User: What is the target, and where does the binder sit on it?

Reply: The target is RelE, a bacterial toxin that cleaves mRNA. The binder, a nanobody, is modelled against a strand near RelE's N-terminus and the helices beside it. All structures and mutation effects here are computed, with outcomes inferred from how a prediction model scores the interface, and none is measured.

User: These are the sequences.

Target: MRYEVEFLETALKEWKALDANTREHFRKKLKERCENPRVPSAKLHGAKDRYKIKLRSAGYRLVYEVEDGRLVVLVIAIGRRDRLEVYAKAARR

Starting nanobody: QVQLQESGGGLVQAGGSLRLSCAASGFTLSDYFTGWYRQAPGKEREFVAAILESFMLFYADSVKGRFTISRDNAKNTVYLQMNSLKPEDTAVYYCAASDTDSLVEFKYWGQGTQVTVSS

Predicted starting complex, target first:
């Protein structure tokens, strides 16, 4: 594992509001992304080096940015099923 | 039986650096959510930084970019590297550990180490 996960302050507030089961599912996915953070099928276009994680069962989305200089997967935003909501929040961050 | 022992505090001028250590005995830190809190005189204890599962790092916005949390599993020790220190960072720094991934309830606390930043 070469990358570490960090959070923007607003994303940390969203993380804290998740239930424990949802945090556990995201934690597992983030651990996988830290091994190879650039997943082509998950890439968000038109923005920085950003990617998404979807939790089908929980109905949540997570947007992160890859920062090679610090070896960080930076969590930008977390939100529910409305894909426009989480992506709109991430674009303003 | 379970103990957290902080060290590395002291007096430093603004702009300087300190590295705090928190050594654990009686349990394995890597199994726990571990971190640092601080308390200035007359204020409530506030969150500083925490590490979960060796790869998830949490920082208060006031310290982000200046402080780095890390862990050495072989030494069962968590560290807080504090750079670009400001007088506002003056506080007693406490090491804490929890067996949950909650940033709210920490089970174990050290006795604290004083950090004083002079201008």
């Amino acid at each position: 594992m070469r990358y570490e996960v960090e959070f923007l302050e607003t994303a940390l507030k969203e993380w804290k509001a998740l239930d424990a089961n949802t945090r556990e599912h995201f934690r597992k996915k983030l651990k996988e992304r830290c091994e190879n953070p650039r997943v082509p099928s998950a890439k968000l276009h038109g923005a920085k080096d950003r990617y998404k994680i979807k939790l089908r069962s929980a109905g949540y989305r997570l947007v992160y940015e890859v920062e090679d200089g610090r070896l960080v997967v930076l969590v930008i935003a977390i939100g529910r099923r409305d894909r426009l909501e989480v992506y709109a929040k991430a674009a303003r961050r | 039986q379970v103990q957290l022992q902080e060290s590395g505090g002291g007096l430093v001028q603004a702009g300087g650096s300190l590295r705090l250590s928190c050594a654990a005995s009686g349990f394995t830190l890597s199994d726990y959510f571990t971190g640092w809190y601080r308390q200035a005189p007359g204020k409530e204890r506030e969150f500083v930084a925490a590490i979960l599962e060796s790869f998830m790092l949490f920082y208060a916005d006031s310290v982000k970019g200046r402080f780095t949390i890390s862990r050495d599993n072989a030494k069962n020790t968590v560290y807080l590297q504090m750079n670009s220190l400001k007088p506002e960072d003056t506080a007693v720094y406490y090491c804490a550990a929890s067996d949950t991934d909650s940033l709210v309830e920490f089970k174990y606390w050290g006795q604290g180490t004083q950090v004083t930043v002079s201008s």

How are the mutants compared?

Reply: Each is made from the best design so far, the baseline, and judged against it. Numbering runs sequentially along each chain and follows no antibody scheme.

User: In the binder's CDR2, Leu52 rests against target Arg27. What does L52Q do?

Reply: Computed binding goes up sharply, and this mutant becomes the baseline. Gln52 still lies against Arg27, and binder Met56 now reaches target Leu30. A polar amide may suit this charged neighbourhood better than leucine.

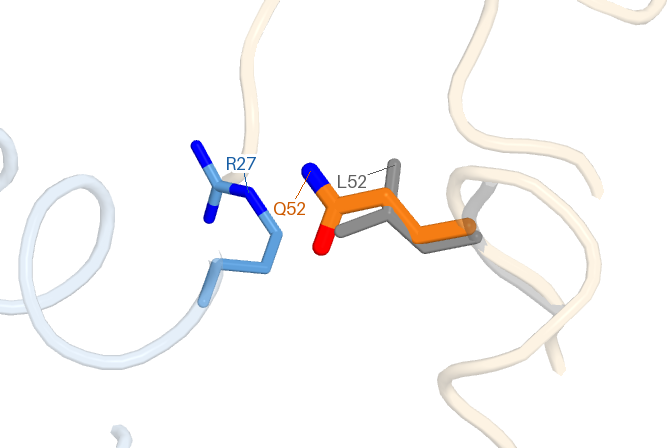
L52Q beside target Arg27, with the old side chain gray, the new one orange and target residues blue. The close-ups each come from a single predicted structure, whose polar contacts are dashed; the text goes by what most predictions agree on, which may be fewer bonds.

User: Binder Leu57 touches target Glu4 and Glu6, and its backbone hydrogen-bonds to that of Val5. What about L57F?

Reply: The mutant is inferior by the score. Phe57 keeps the backbone bond and the Glu4 contact but loses Glu6, which may account for the cost in this setting.

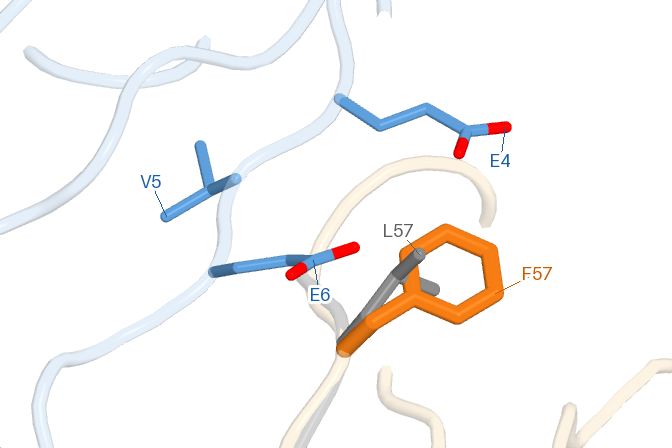
L57F with target Glu4, Val5 and Glu6.

User: Asp101, in the binder's CDR3, forms salt bridges with target Arg23 and Arg27. How does D101R fare?

Reply: It is predicted to be harmful. Arg101 bridges to target Glu24 instead, while binder Gln52 and Phe55 lose contact with Arg27 and binder Glu53 settles against it. A positive charge probably sits poorly beside the target's arginines.

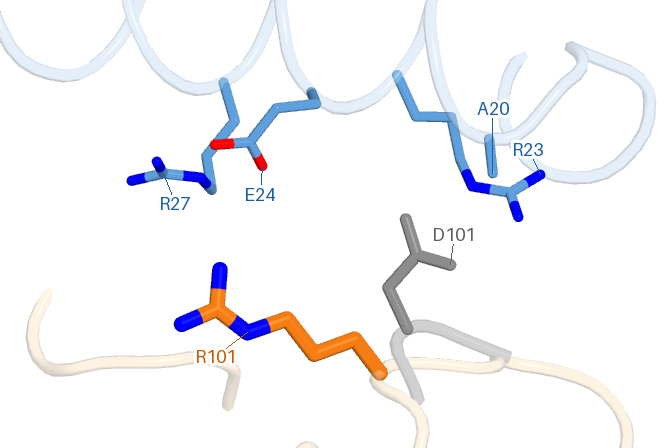
D101R with target Ala20, Arg23, Glu24 and Arg27.

User: Binder Gln52, Tyr59 and Leu103 meet target Arg27, Glu6 and Lys16, respectively. What happens with Q52D, Y59R and L103D together?

Reply: Computed binding goes down steeply. The nanobody cannot be placed reliably, so there are no new contacts to interpret. Each new charge looks complementary to its target neighbour, yet such pairing is apparently not enough.

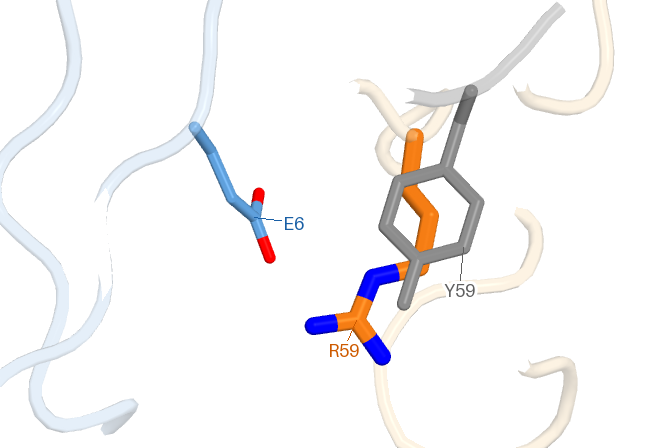
Y59R with target Glu6.

User: And L57G, which removes the binder side chain lying across target Glu4 and Glu6?

Reply: That is predicted to be very damaging, and no dependable binding arrangement emerges. Glycine offers no side-chain contact, and its flexibility may loosen the backbone pairing with target Val5.

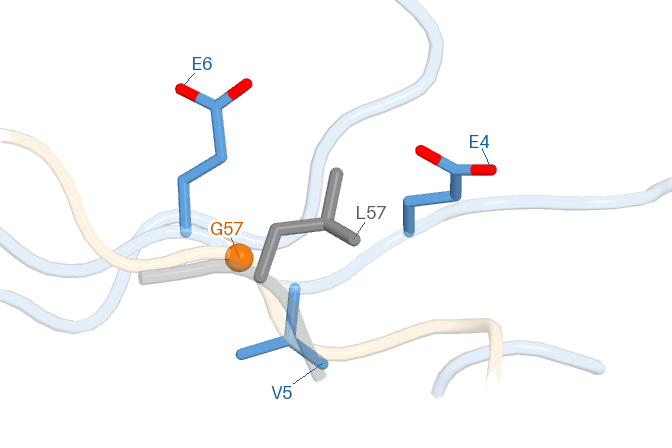
L57G with target Glu4, Val5 and Glu6.

User: Binder Ser54 only grazes target Arg2 and Glu4. What does S54Q change?

Reply: It is predicted to be harmless but brings no gain, so the baseline keeps serine. Gln54 just brushes Glu4, suggesting a position at the margin of the interface.

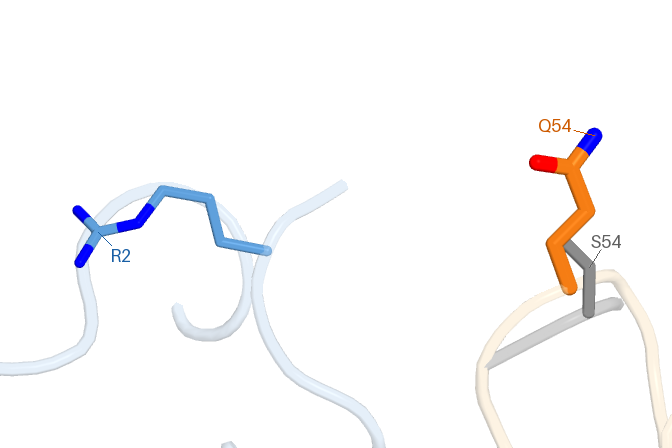
S54Q with target Arg2.

User: Consider Q52L, L57Y and V104L. Binder Gln52 touches target Arg27, binder Leu57 touches target Glu4 and Glu6, and binder Val104 has no consistent partner.

Reply: This mutant is far inferior by the score. Leu52 still meets Arg27, Tyr57 loses Glu6, and Leu104 finds no lasting contact. Binder Phe55 and Met56 lose target Arg27 and Leu30, respectively, although binder Asp61 gains a backbone hydrogen bond with target Glu9. Undoing L52Q plausibly contributes, but its share is not isolated.

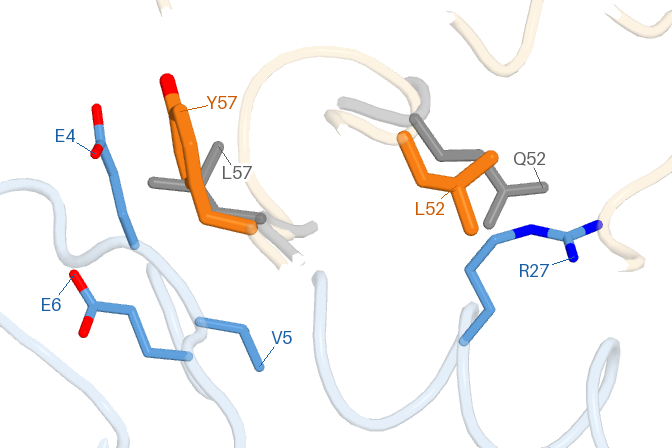
L57Y and Q52L with target Glu4, Val5, Glu6 and Arg27.

User: What about Q52W, Y59M and L103E, at the binder positions facing target Arg27, Glu6 and Lys16?

Reply: The combination is predicted to be strongly harmful. The nanobody's placement becomes uncertain, and the loss cannot be assigned to any one mutation.

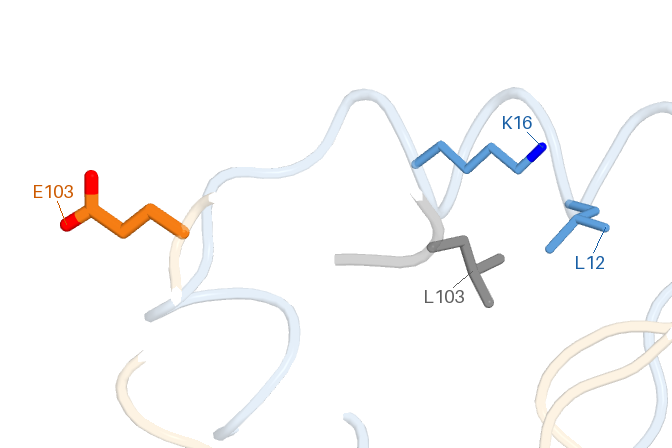
L103E, overlaid on the baseline's pose, with target Leu12 and Lys16.

User: How does L57W fare, replacing the binder leucine beside target Glu4 and Glu6?

Reply: Computed binding drops a long way, leaving no trustworthy model of the complex. Tryptophan may be too bulky to fit where the two backbones pair.

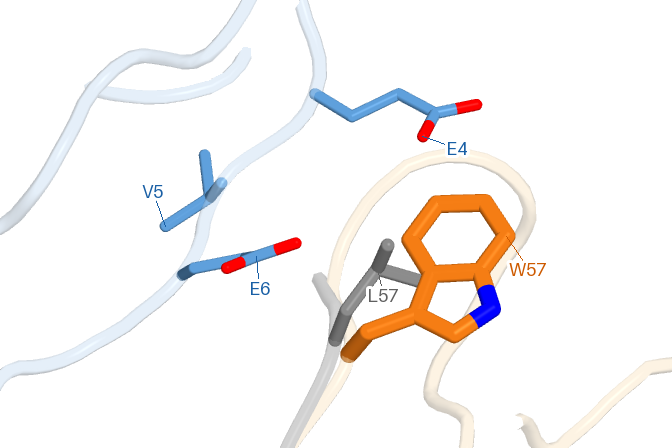
L57W with target Glu4, Val5 and Glu6.

User: Binder Met56 nestles among target Val5, Phe7, Trp15, Arg27 and Leu30. What if M56L comes with Q52Y and L57H, whose positions face target Arg27 and the strand?

Reply: By the score, the mutant is greatly inferior. Its contacts are too uncertain to read, and these simultaneous CDR2 changes leave the cause open.

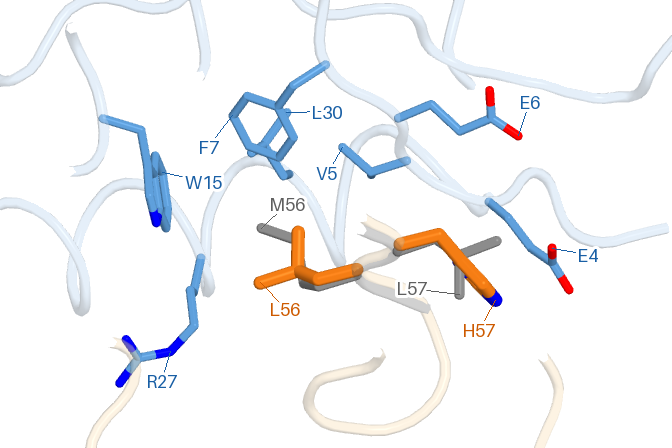
M56L and L57H with target Glu4, Val5, Glu6, Phe7, Trp15, Arg27 and Leu30.

User: Take L57I, F58E and D101E. In the binder, Leu57 lies along the target strand, Phe58 contacts target Phe7, Leu12 and Trp15, and Asp101 bridges to target Arg23 and Arg27.

Reply: Together they are predicted to be severely damaging, with no reliable docking. Putting glutamate into a hydrophobic patch is a plausible cause, though F58E is not tested alone.

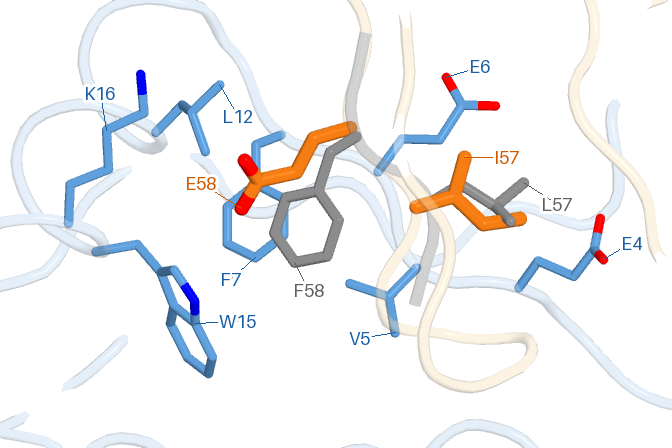
F58E and L57I, overlaid on the baseline's pose, with target Glu4 through Phe7, Leu12, Trp15 and Lys16.

User: What does D101E do by itself, lengthening the binder acid that pairs with target Arg23 and Arg27?

Reply: Computed binding goes down. Glu101 keeps the salt bridges and also leans on Arg23, so the contacts do not explain the loss.

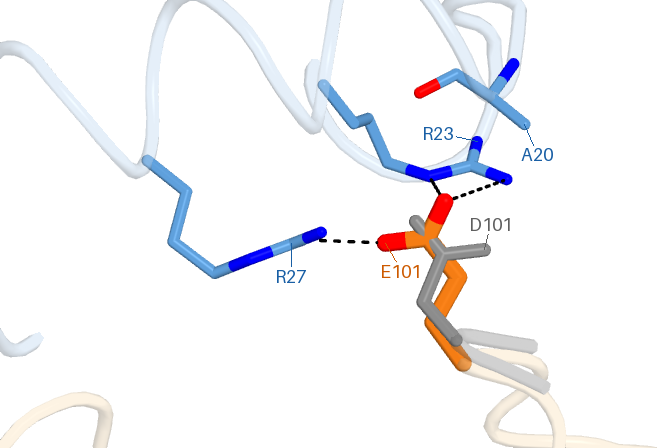
D101E with target Ala20, Arg23 and Arg27.

User: Binder Tyr59 lies against target Glu6. What about Y59D?

Reply: It is predicted to be very harmful, and the complex has no well-defined arrangement. Aspartate removes the ring's contact surface and probably repels Glu6.

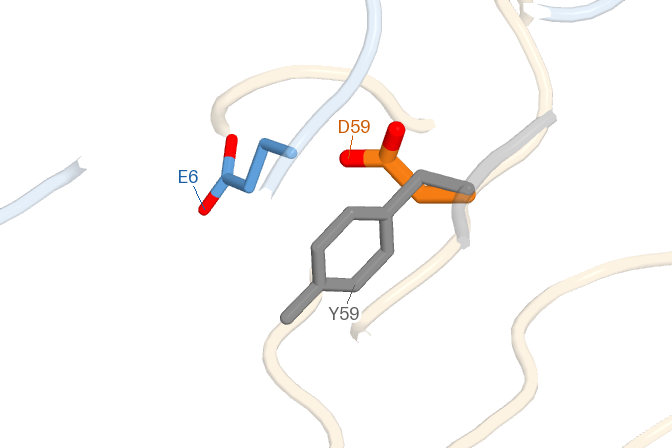
Y59D, overlaid on the baseline's pose, with target Glu6.

User: Consider L57F, D101M and V104N. Binder Leu57 touches target Glu4 and Glu6, Asp101 pairs with the target arginines, and Val104 makes no regular contact.

Reply: The combination is predicted to be advantageous and becomes the baseline, with Gln52 retained. Phe57 loses Glu6 but adds a backbone hydrogen bond with target Phe7. Met101 trades the salt bridges for contact with target Ala20 and a backbone hydrogen bond with Arg23, while Asn104 skims target Lys16.

Elsewhere, binder Phe47 reaches target Leu12, and binder Asp61 gains a backbone hydrogen bond with target Glu9. Binder Glu53 exchanges its salt bridge to target Arg27 for simple contact, binder Gln52 leaves Arg27, and binder Met56 leaves target Leu30. Since L57F alone is inferior, the gain presumably depends on one or both CDR3 mutations, perhaps acting together with it.

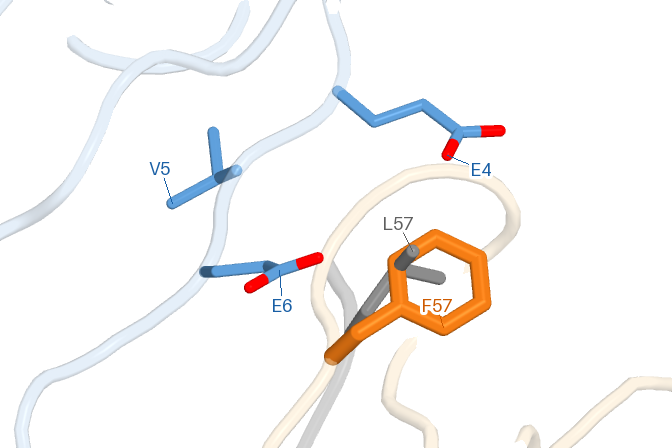
L57F with target Glu4, Val5 and Glu6.

User: What about F55L, S102T and L103F? Binder Phe55 pairs with the backbone of target Val5 and touches Val5, Arg27, Leu30 and Lys31. Binder Ser102 grazes target Arg23, and binder Leu103 meets target Lys16 and Arg23.

Reply: Computed binding falls sharply. Leu55 gains target Cys34 but loses Arg27 and Leu30, Thr102 still grazes Arg23, and Phe103 shifts to target Leu12, Trp15 and Lys16. Binder Phe57 loses its backbone bond to target Phe7, although binder Lys64 bonds there and the Glu53 salt bridge returns. Altered packing may disturb the strand pairing, but no single mutation can be blamed.

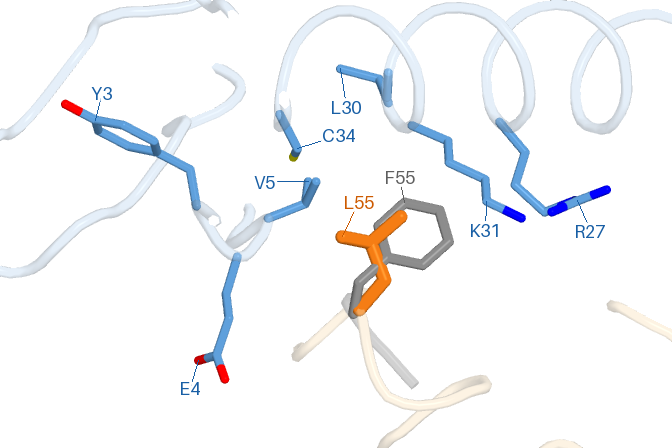
F55L with target Tyr3, Glu4, Val5, Arg27, Leu30, Lys31 and Cys34.

User: Binder Met56 now contacts target Val5, Phe7, Trp15 and Arg27. How does M56I fare?

Reply: It is predicted to be highly damaging. Ile56 no longer reaches Trp15 or Arg27, and binder Phe57 loses its backbone bond to Phe7, though binder Glu53 regains its salt bridge. The pocket seems to need methionine's length and flexibility.

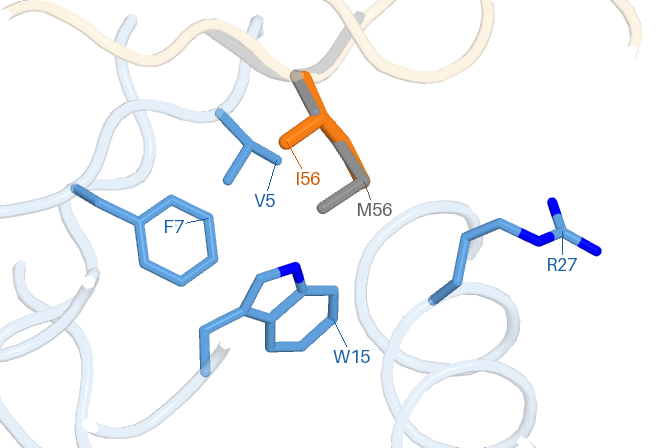
M56I with target Val5, Phe7, Trp15 and Arg27.

User: And F57K, Y59H and L103S? Binder Phe57 rests on target Glu4, Tyr59 on target Glu6, and Leu103 on target Lys16 and Arg23.

Reply: The score rates this mutant far inferior. Lys57 keeps the backbone bonds and adds a salt bridge with Glu4, and binder Glu53 bridges to target Arg27. However, His59 and Ser103 make only glancing contact, and binder Met101 lets go of target Ala20 and Arg23. The added charge pairs apparently cannot replace the lost packing.

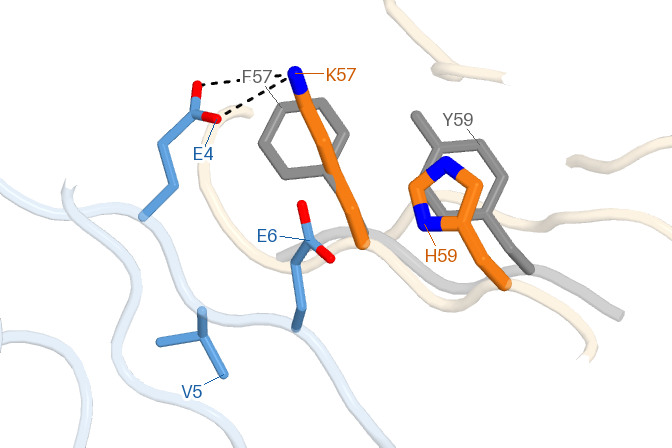
F57K and Y59H with target Glu4, Val5 and Glu6.

User: Binder Glu53 leans on target Arg27. What does E53D do?

Reply: It is predicted to be tolerated, with computed binding about level, so the baseline keeps glutamate. Asp53 forms a salt bridge with Arg27 in place of the packing, seemingly an even exchange.

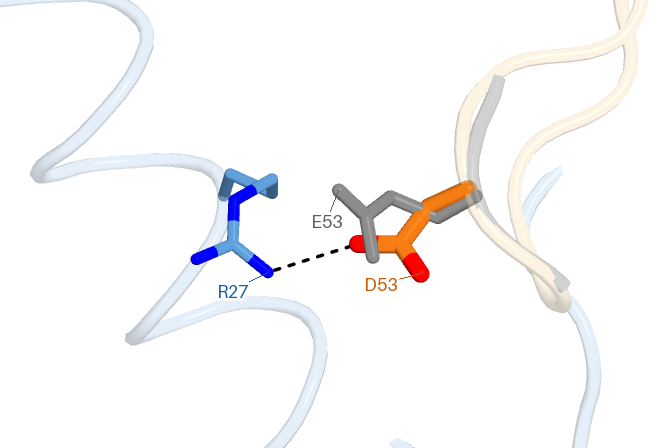
E53D with target Arg27.

User: Binder Phe57 touches target Glu4 and pairs with the backbones of Val5 and Phe7. What about F57N?

Reply: Computed binding goes down markedly. Asn57 hydrogen-bonds to Glu4 and keeps the Val5 bond but loses the one to Phe7. A small polar side chain may support the paired strands less well.

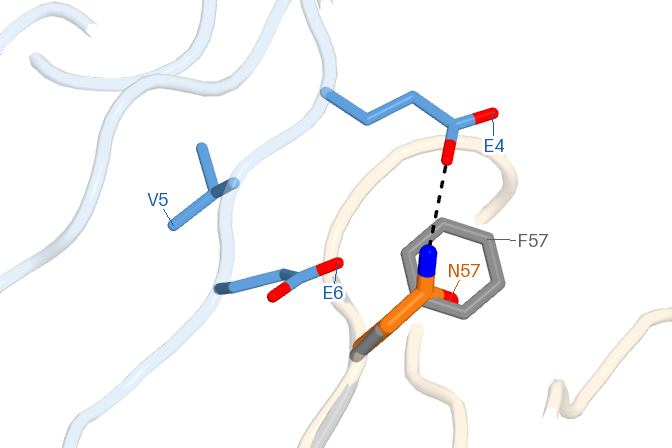
F57N with target Glu4, Val5 and Glu6.

User: Which design is best overall?

Reply: The one carrying L52Q, L57F, D101M and V104N. It is far superior to the start by the score, and its interface is predicted with confidence.

Final nanobody: QVQLQESGGGLVQAGGSLRLSCAASGFTLSDYFTGWYRQAPGKEREFVAAIQESFMFFYADSVKGRFTISRDNAKNTVYLQMNSLKPEDTAVYYCAASDTMSLNEFKYWGQGTQVTVSS

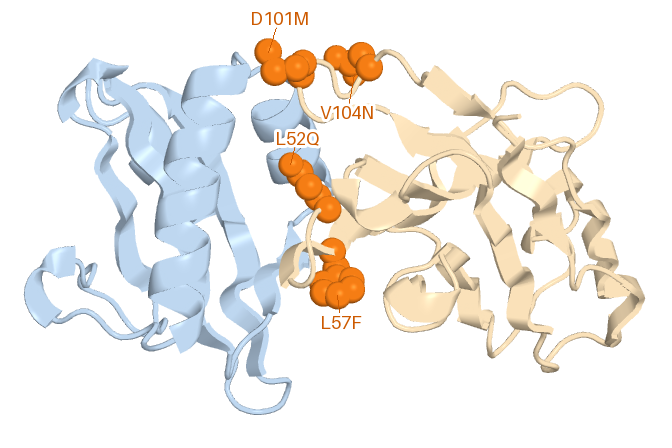
The whole final complex, with the target pale blue, the binder pale orange and side chains that differ from the start as orange spheres.

User: What does this target want from a binder?

Reply: The predictions favor a CDR2 that pairs its backbone with target Val5 and Phe7, through binder positions 55 and 57, and presents large, mostly hydrophobic side chains. Binder Phe55, Met56 and Phe58 cover the patch between strand and helices, with the clearest evidence for flexible methionine at 56. They also favor glutamine over leucine at 52, tyrosine at 59, and leucine at 57, or phenylalanine there when Met101 and Asn104 accompany it. In CDR3, Met101 and Leu103 lie against target Ala20, Lys16 and Arg23, so salt bridges from position 101 appear dispensable.

Binder position 53 accepts either acid, and 54 accepts serine or glutamine. The predictions disfavor glycine, tryptophan or asparagine at 57, isoleucine at 56, aspartate at 59, and arginine or glutamate at 101. They also disfavor the combinations that swap packing side chains for charges, even where those charges look complementary to the target.